Swapping interface residues in a nanobody against an archaeal DUF504 protein

The target is a DUF504 domain-containing protein from Archaea.

Target sequence: MAELKGKSVRSVINRVLWDHSMSPEDFKAVYADRFEGSCKEFSLADVERIEGSFIILKSGTLIPLHRIRKIYDAKTGETMISR

Starting nanobody (numbered sequentially along the chain, like the target): QVQLVESGGGLVQAGDSLRLSCAASGRTSSLQTVAWFRQAPGKEREFVAAILLSDGLTYYADSVRGRFTISKDNAKNTVNLRMNSLKSEDTAIYYCAASSAIIAKGLLRPKLFQYWGQGTQVTVSS

Predicted structure:
């Protein structure tokens, strides 16, 4: 686990996508939906790229970075970032 | 507007080393990913190595891992590719490319890069 101070959602995603020791298919991101208390999830394996402030999934779905609430390792249960 | 200029290509013998440089100019603050691609005659342009400018994270094609090193020099605004233990199959035109996106490592393909240099020839003789 890299140093947690100064972590941002973008930096966590960058590490998961590019770090040789990490498999994106093991990591999930939780984001806020339009409905109160409603959240959705996607695998970091589904990410094609990050452009500006948007995560762009392989499906073409755009998810604003500011809607990300949590990123966690689904294999171990470890939370990488939460807010 | 971003301009990329490669330099450092040449003719060398197998086992030699070369260092390629990619100088970026213009509105470079938006760039996130810089990559080297190469194209041998009759083949498709293929990925070689890439670096994320914000974090310094790197990724390499399997064929060059352990022999090539990509790095950035923020003071000179360049990205360099040091190529060691060159083989005849490394012969190609090498292209520097840049994108404003952070691209997932398995999807580093030419179509996701907006800016391209003109290329520099590397020829490795047996």

All structures and outcomes here are computational, so a prediction, not an assay, decides each verdict.

The first mutant was p.Ile102Val/p.Ala104Gly, both in CDR3. Ile102 lay against the target's Arg10, Asn14 and Ile50, and Ala104 against its Leu17. The mutant was predicted to perform on par with the starting design, which remained the template. The smaller residues gave up that packing but kept their backbone hydrogen bonds, from 102 to target Ile50 and from 104 to target Glu48. This suggests that main-chain pairing with the target's strand mattered more than those side-chain contacts.

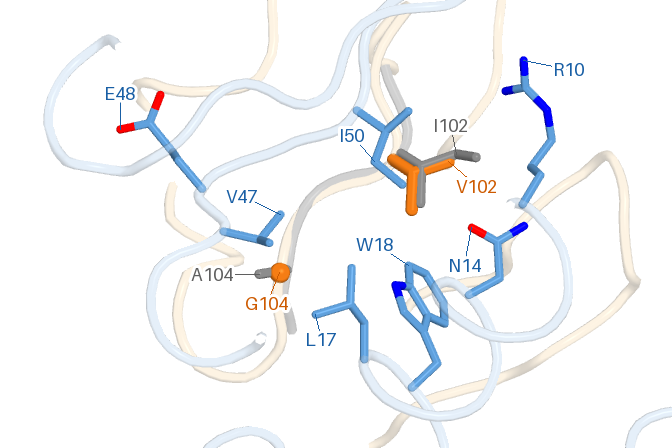
The p.Ile102Val/p.Ala104Gly swaps near target Arg10, Asn14, Leu17, Glu48 and Ile50, with old side chains gray, new ones orange and target residues blue. Only one of the repeated predictions is pictured each time, with dashes for its possible hydrogen bonds; the description keeps to bonds found in a majority of the models.

In p.Asp55Tyr/p.Ala104Leu, one swap replaced a CDR2 aspartate hydrogen-bonded to target Asn14, and the other the alanine beside target Leu17. This was a far weaker predicted binder than the template. Tyr55 kept the bond and packed against target Ser11 and Asn14, while Leu104 reached target Pro24. However, the binder's Leu57 came off Asn14 and its Ile102 off Ile50, so the added bulk may have pushed neighbors out of place.

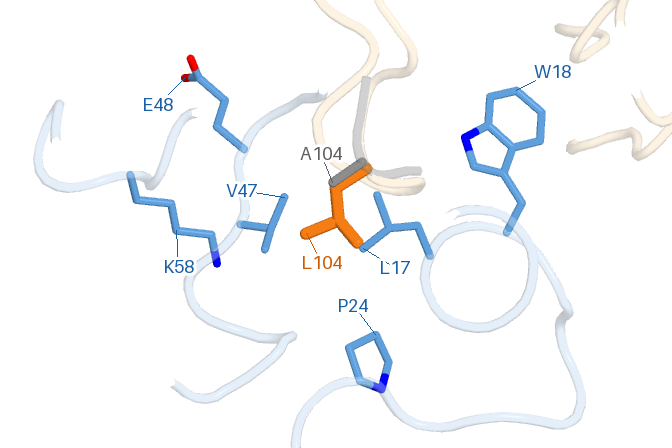
The p.Ala104Leu swap among target Leu17, Pro24, Val47 and Glu48.

Next came p.Ile103Val/p.Leu112Lys in CDR3. Ile103 made a backbone hydrogen bond to target Trp18, and Leu112 only grazed target Glu48 and Arg49. In the prediction, this mutant lost to the template on binding. Val103 kept the bond, and Lys112 formed a salt bridge with Glu48 but also sat near the positive Arg49. Repulsion may have offset the new bridge, and the binder's Ile102 and Ala104 lost some packing too.

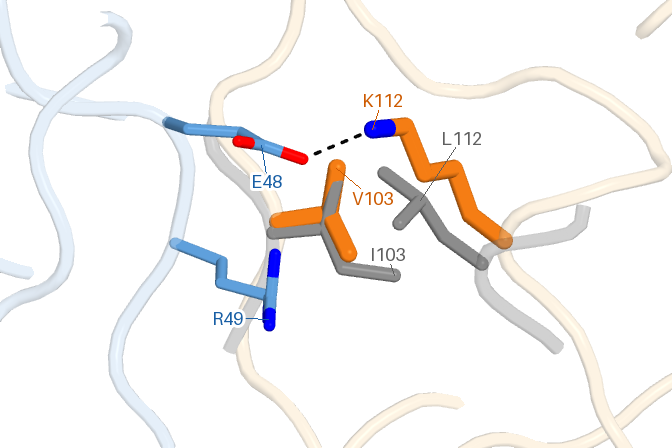
The p.Ile103Val/p.Leu112Lys swaps beside target Glu48 and Arg49.

The mutant p.Leu52Phe/p.Ser100Pro changed a CDR2 leucine resting on target Asn14 and Trp18, and a CDR3 serine hydrogen-bonded to target Glu51. Predicted binding was greatly reduced. Proline has no hydroxyl to offer and hardly reached Glu51. Phe52 touched the same partners as leucine, but the binder's Asp55 and Leu57 lost Asn14 and its Tyr59 lost Trp18, as though the ring had crowded CDR2. Either swap could have been responsible.

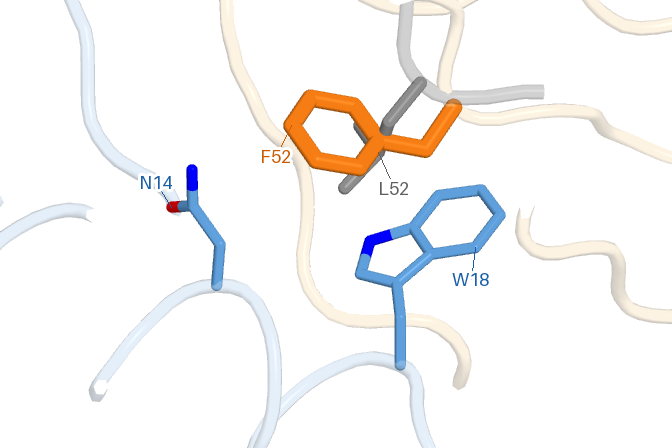
The p.Leu52Phe swap next to target Asn14 and Trp18.

With p.Leu52Met/p.Ile103Phe, the residues replaced were again the leucine on target Asn14 and Trp18 and the isoleucine whose backbone bonded to Trp18. The computed verdict was a gain, and this became the template. Met52 kept both partners. Phe103 kept the backbone bond and added packing against target Arg49, while the binder's Ala101 picked up target Glu51, though Leu57 and Ile102 shed some contacts. Aromatic rings sit well against arginine, which makes Phe103 a plausible contributor, but it was not tested alone.

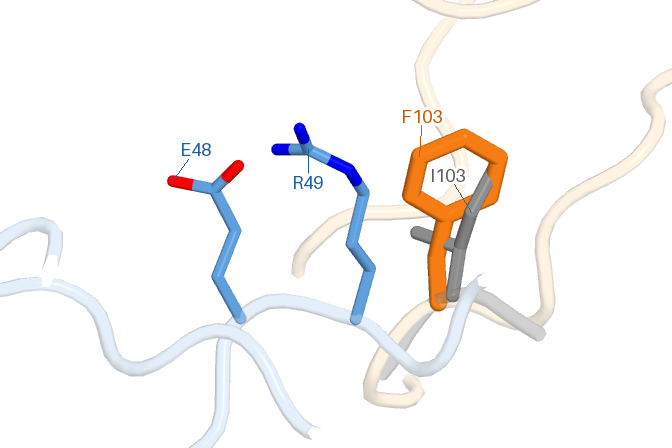
The p.Ile103Phe swap beside target Glu48 and Arg49.

On that template, p.Tyr59Arg/p.Ala104Gly replaced a CDR2 tyrosine touching target Trp18 and His20, and an alanine now held only by its backbone bond to target Glu48. The binder's modelled hold on the target was stronger, so both swaps were carried forward. Arg59 lay against Trp18, Gly104 kept the bond, and the binder's Leu57 regained Trp18, although its Lys105 lost contact with target Leu17, Trp18 and Asp19. A cation beside an indole ring is often favorable, and glycine may have eased the backbone pairing. Their shares could not be separated.

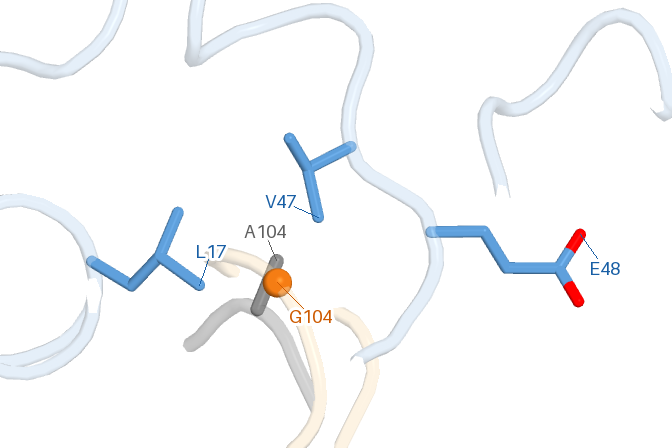
The p.Ala104Gly swap near target Leu17, Val47 and Glu48.

The swaps in p.Thr58Arg/p.Gly104Tyr involved a CDR2 threonine at the fringe of target Trp18 and the glycine paired with target Glu48. This mutant was predicted to perform far worse than the template. Arg58 stayed peripheral, while Tyr104 kept the backbone bond and packed against target Leu17 and Pro24, just as leucine had. The contacts showed no obvious defect, but two large residues at 104 had now accompanied steep drops, hinting at limited room there.

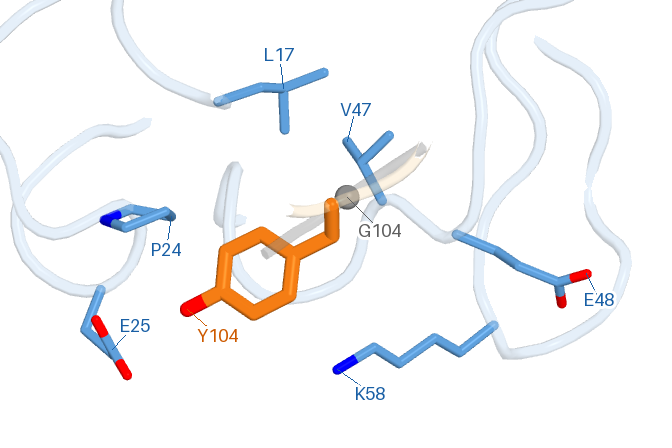
The p.Gly104Tyr swap among target Leu17, Pro24, Glu25 and Glu48.

In p.Asp55Tyr/p.Ile102Arg, the outgoing aspartate touched and hydrogen-bonded to target Asn14, and the isoleucine paired its backbone with target Ile50. The result was a much weaker binder by prediction. The complex could not be placed reliably, so there were no new contacts to read. Arg102 may have been repelled by nearby target Arg10, though Tyr55 had also been part of an earlier large loss.

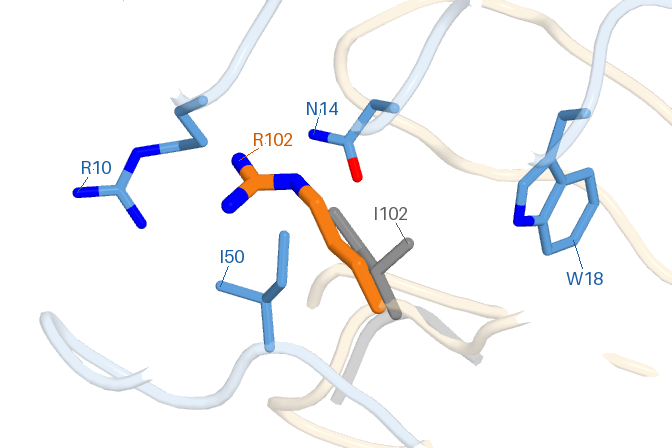
The p.Ile102Arg swap with target Arg10, Asn14, Trp18 and Ile50.

The mutant p.Arg59Thr/p.Phe103Lys replaced the arginine on target Trp18 and the phenylalanine on target Arg49. It was expected to lose to the template by a wide margin. Thr59 still touched Trp18, but the binder's Leu57 no longer did. Lys103 kept its backbone bond and lost the Arg49 packing. Trading a ring for a positive charge near an arginine was probably unfavorable, as may have been removing the cation from Trp18.

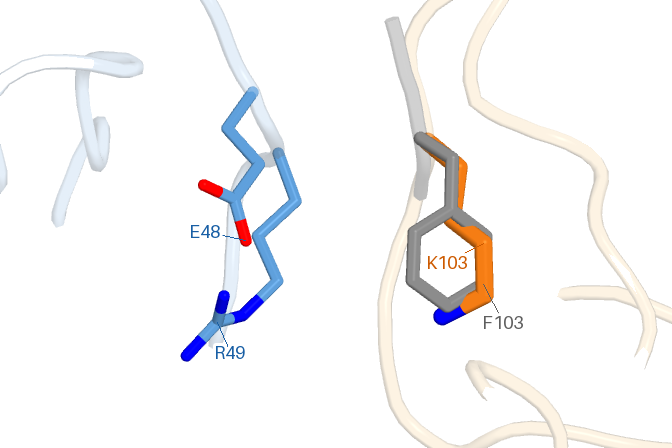
The p.Phe103Lys swap beside target Glu48 and Arg49.

Both swaps in p.Met52Ser/p.Thr58Ile were in CDR2, where Met52 covered target Asn14 and Trp18 and Thr58 only skimmed Trp18. Following them, computed binding fell sharply. Ser52 hydrogen-bonded to Asn14 but left Trp18, Ile58 remained marginal, and the binder's Phe103 came off target Arg49. A small polar residue was likely a poor substitute for hydrophobic cover on the tryptophan.

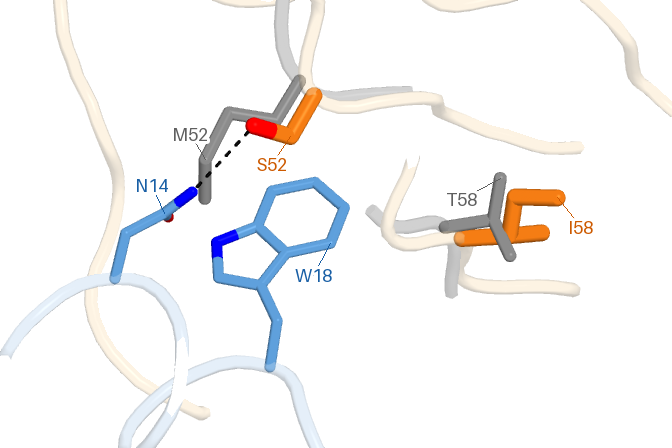
The p.Met52Ser/p.Thr58Ile swaps near target Asn14 and Trp18.

Then p.Thr58Ser/p.Arg59Glu changed the same peripheral threonine along with the arginine lying on target Trp18. The predicted verdict was a large loss. Ser58 made little contact, while Glu59 still touched Trp18 and hydrogen-bonded to target His20, as did the binder's framework Arg65. The extra bonds did not account for the drop. Charge might, since a carboxylate suits an electron-rich indole less well than arginine does.

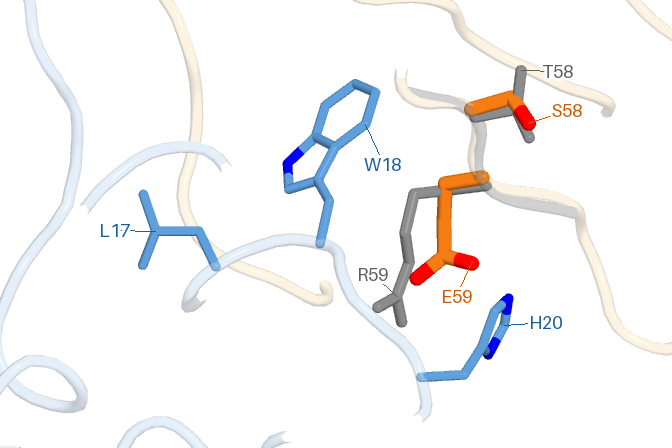
The p.Thr58Ser/p.Arg59Glu swaps near target Leu17, Trp18 and His20.

In p.Ser54Thr/p.Leu107Phe, the CDR2 serine had only brushed target Asn14, and the CDR3 leucine rested on target Glu48. The binder's predicted hold was essentially unchanged, and the template was kept. Thr54 made no consistent contact, whereas Phe107 spread over target Val47, Glu48 and Lys58. This edge of the interface apparently accepted a ring without rewarding it.

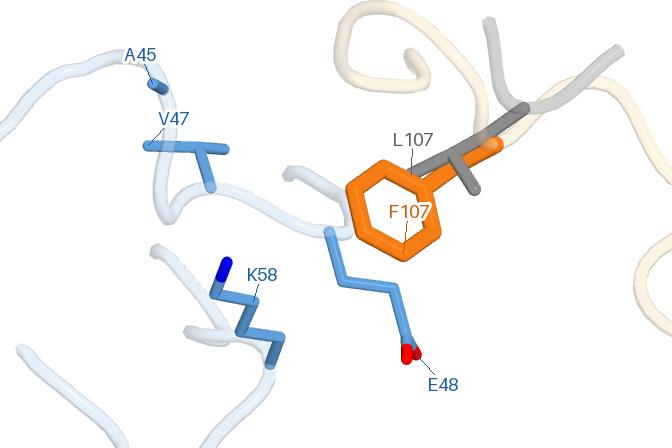
The p.Leu107Phe swap near target Ala45, Val47, Glu48 and Lys58.

The mutant p.Thr33Tyr/p.Met52Trp altered two residues that met target Trp18, Thr33 from CDR1 and Met52 from CDR2, the latter also touching target Asn14. It performed far worse than the template in the prediction. No dependable binding arrangement emerged. Two big aromatics may have filled the space that Trp18 needed, but that is an inference from size alone.

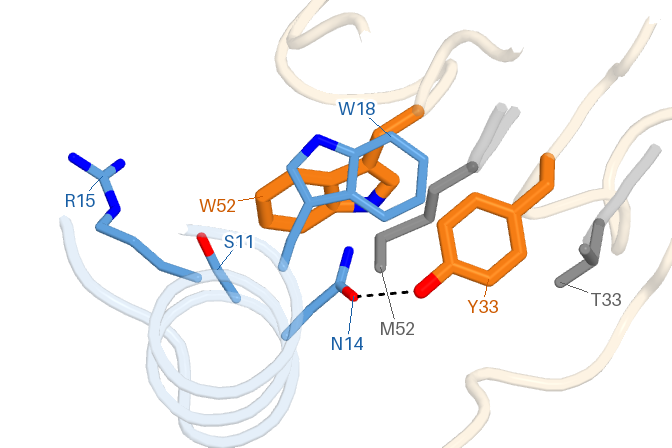
The p.Thr33Tyr/p.Met52Trp swaps with target Ser11, Asn14, Arg15 and Trp18.

For p.Ile51Phe/p.Arg59Phe, the old CDR2 isoleucine had scarcely reached target Trp18, while the arginine lay against it. This was a weaker predicted binder than the template. Phe51 stayed marginal, Phe59 touched both Trp18 and target His20, and the binder's Tyr60, Arg65 and Lys105 added contacts at target His20 and Asp19. These gains left the loss unexplained. The missing cation could have mattered, or Phe51 could have disturbed the nanobody's own packing.

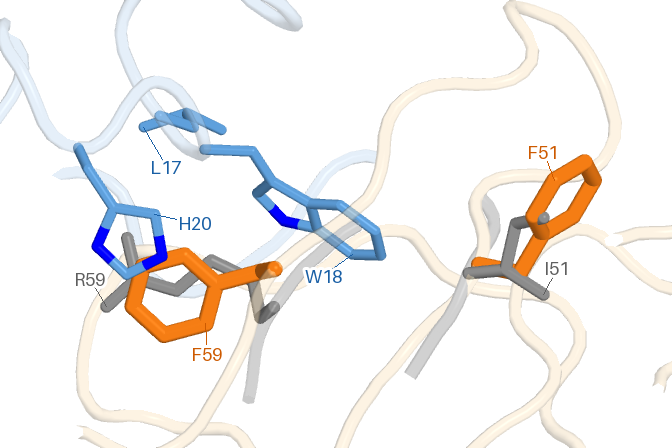
The p.Ile51Phe/p.Arg59Phe swaps near target Leu17, Trp18 and His20.

With p.Arg59Glu/p.Phe103Tyr, the swaps fell on the arginine at target Trp18 and the ring at target Arg49. The mutant lost heavily to the template on modelled binding. Both new residues kept their predecessors' contacts, so those offered no explanation. Glu59 had now appeared in two large losses, making the charge reversal the likelier cause, although the hydroxyl of Tyr103 could not be ruled out.

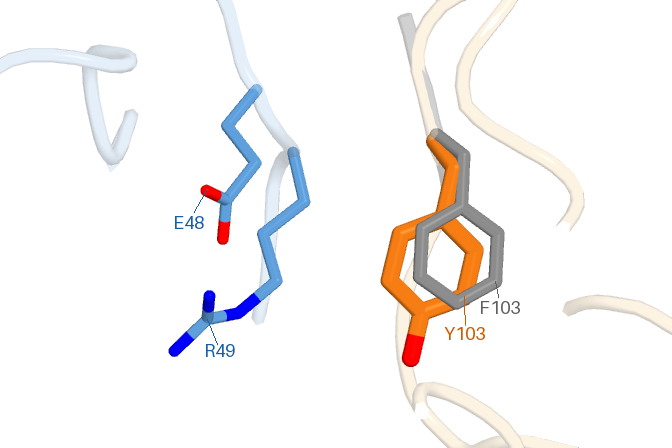
The p.Phe103Tyr swap beside target Glu48 and Arg49.

In p.Phe103Asp/p.Leu107Trp, the old residues packed against target Arg49 and Glu48 respectively. Predicted binding was reduced. Asp103 kept the backbone bond to target Trp18 but neither packed against Arg49 nor formed a salt bridge with it, and Trp107 found no lasting partner. The binder's Arg109 did bridge to Glu48, which apparently failed to make up for the lost packing.

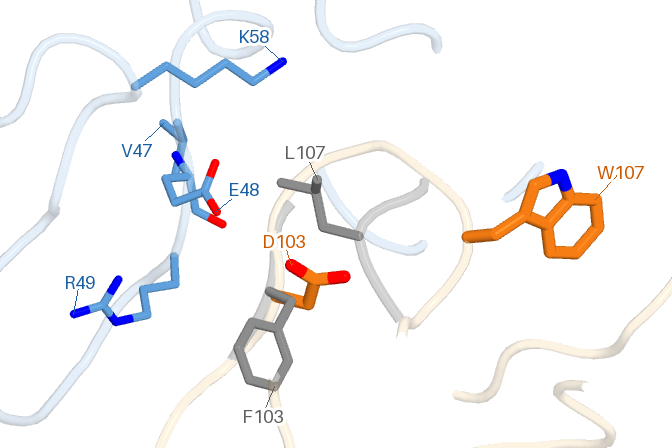
The p.Phe103Asp/p.Leu107Trp swaps near target Val47, Glu48, Arg49 and Lys58.

The mutant p.Met52Leu/p.Ile102Val restored leucine where methionine touched target Asn14 and Trp18, and shortened the isoleucine whose backbone paired with target Ile50. The computed verdict was a gain, making this the template. Both positions kept the same contacts, so the reason was not evident. The less flexible leucine or the more compact valine may have fitted better. Val102 had earlier been part of a tie, so any benefit from it may depend on its surroundings.

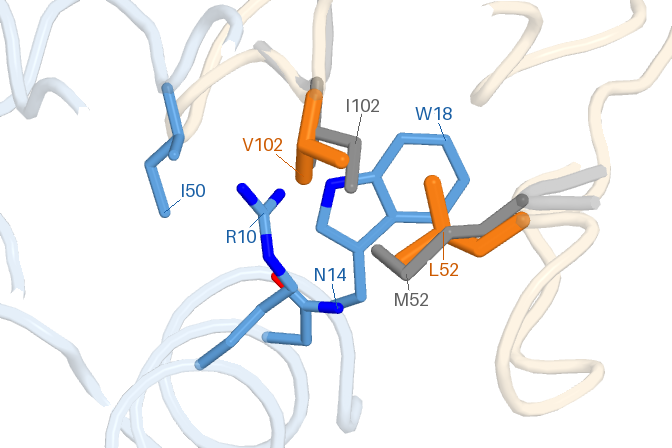
The p.Met52Leu/p.Ile102Val swaps near target Arg10, Asn14, Trp18 and Ile50.

In p.Thr33Ala/p.Gly104Ser, the threonine had rested on target Trp18 and the glycine had paired with target Glu48. The binder's predicted hold was far weaker. Ala33 no longer made consistent contact, and although Ser104 kept the backbone bond, the binder's neighboring Lys105 lost a salt bridge to target Glu25. Thinner cover on Trp18, a shifted CDR3, or both could have been the cause.

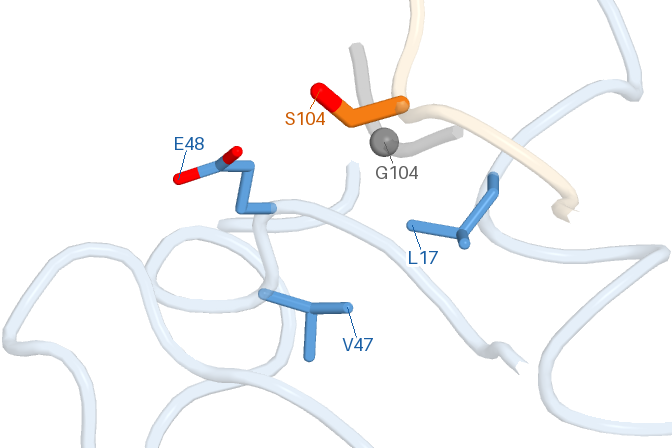
The p.Gly104Ser swap near target Leu17, Val47 and Glu48.

The best design overall was therefore the template carrying p.Tyr59Arg/p.Ile102Val/p.Ile103Phe/p.Ala104Gly. It was predicted to bind far better than the starting nanobody, with a confidently modelled interface.

Final sequence: QVQLVESGGGLVQAGDSLRLSCAASGRTSSLQTVAWFRQAPGKEREFVAAILLSDGLTRYADSVRGRFTISKDNAKNTVNLRMNSLKSEDTAIYYCAASSAVFGKGLLRPKLFQYWGQGTQVTVSS

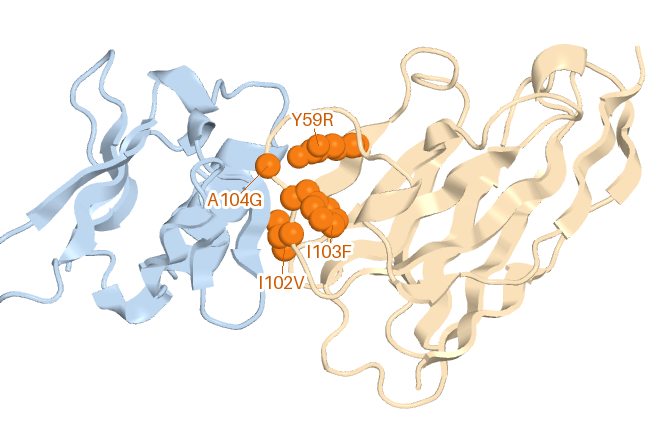
The whole final complex, with the target pale blue, the binder pale orange and the side chains that differ from the start as orange spheres.

The predictions favor a binder that encloses the target's helical Trp18 with medium-sized, largely nonpolar side chains. Here those were Thr33, Ala50, Leu52, Leu57 and Leu108, with Arg59 alongside as a positive charge. Leucine or methionine suited position 52. Around this center, the binder's Asp55, Arg65 and Ser100 hydrogen-bonded to target Asn14, His20 and Glu51 respectively, and its Lys105 formed a salt bridge with target Glu25.

They also favor a CDR3 backbone that pairs with the target's strand at Glu48 and Ile50. That stretch of the binder did best with a compact aliphatic residue at 102, phenylalanine at 103 against target Arg49, and glycine at 104. The peripheral positions 54 and 107 tolerated modest changes without a predicted benefit.

Since every swap was tested in a pair, the cautions are inferences. The predictions argue against large aromatics at binder positions 33, 52 and 55, against shrinking 33 or 52, against an acid at 59, against charge at 102 or 103, and against anything larger than alanine at 104. Extra contacts often came with weaker predicted binding, so a close fit around target Trp18 and along the strand appeared to matter more than touching more of the target.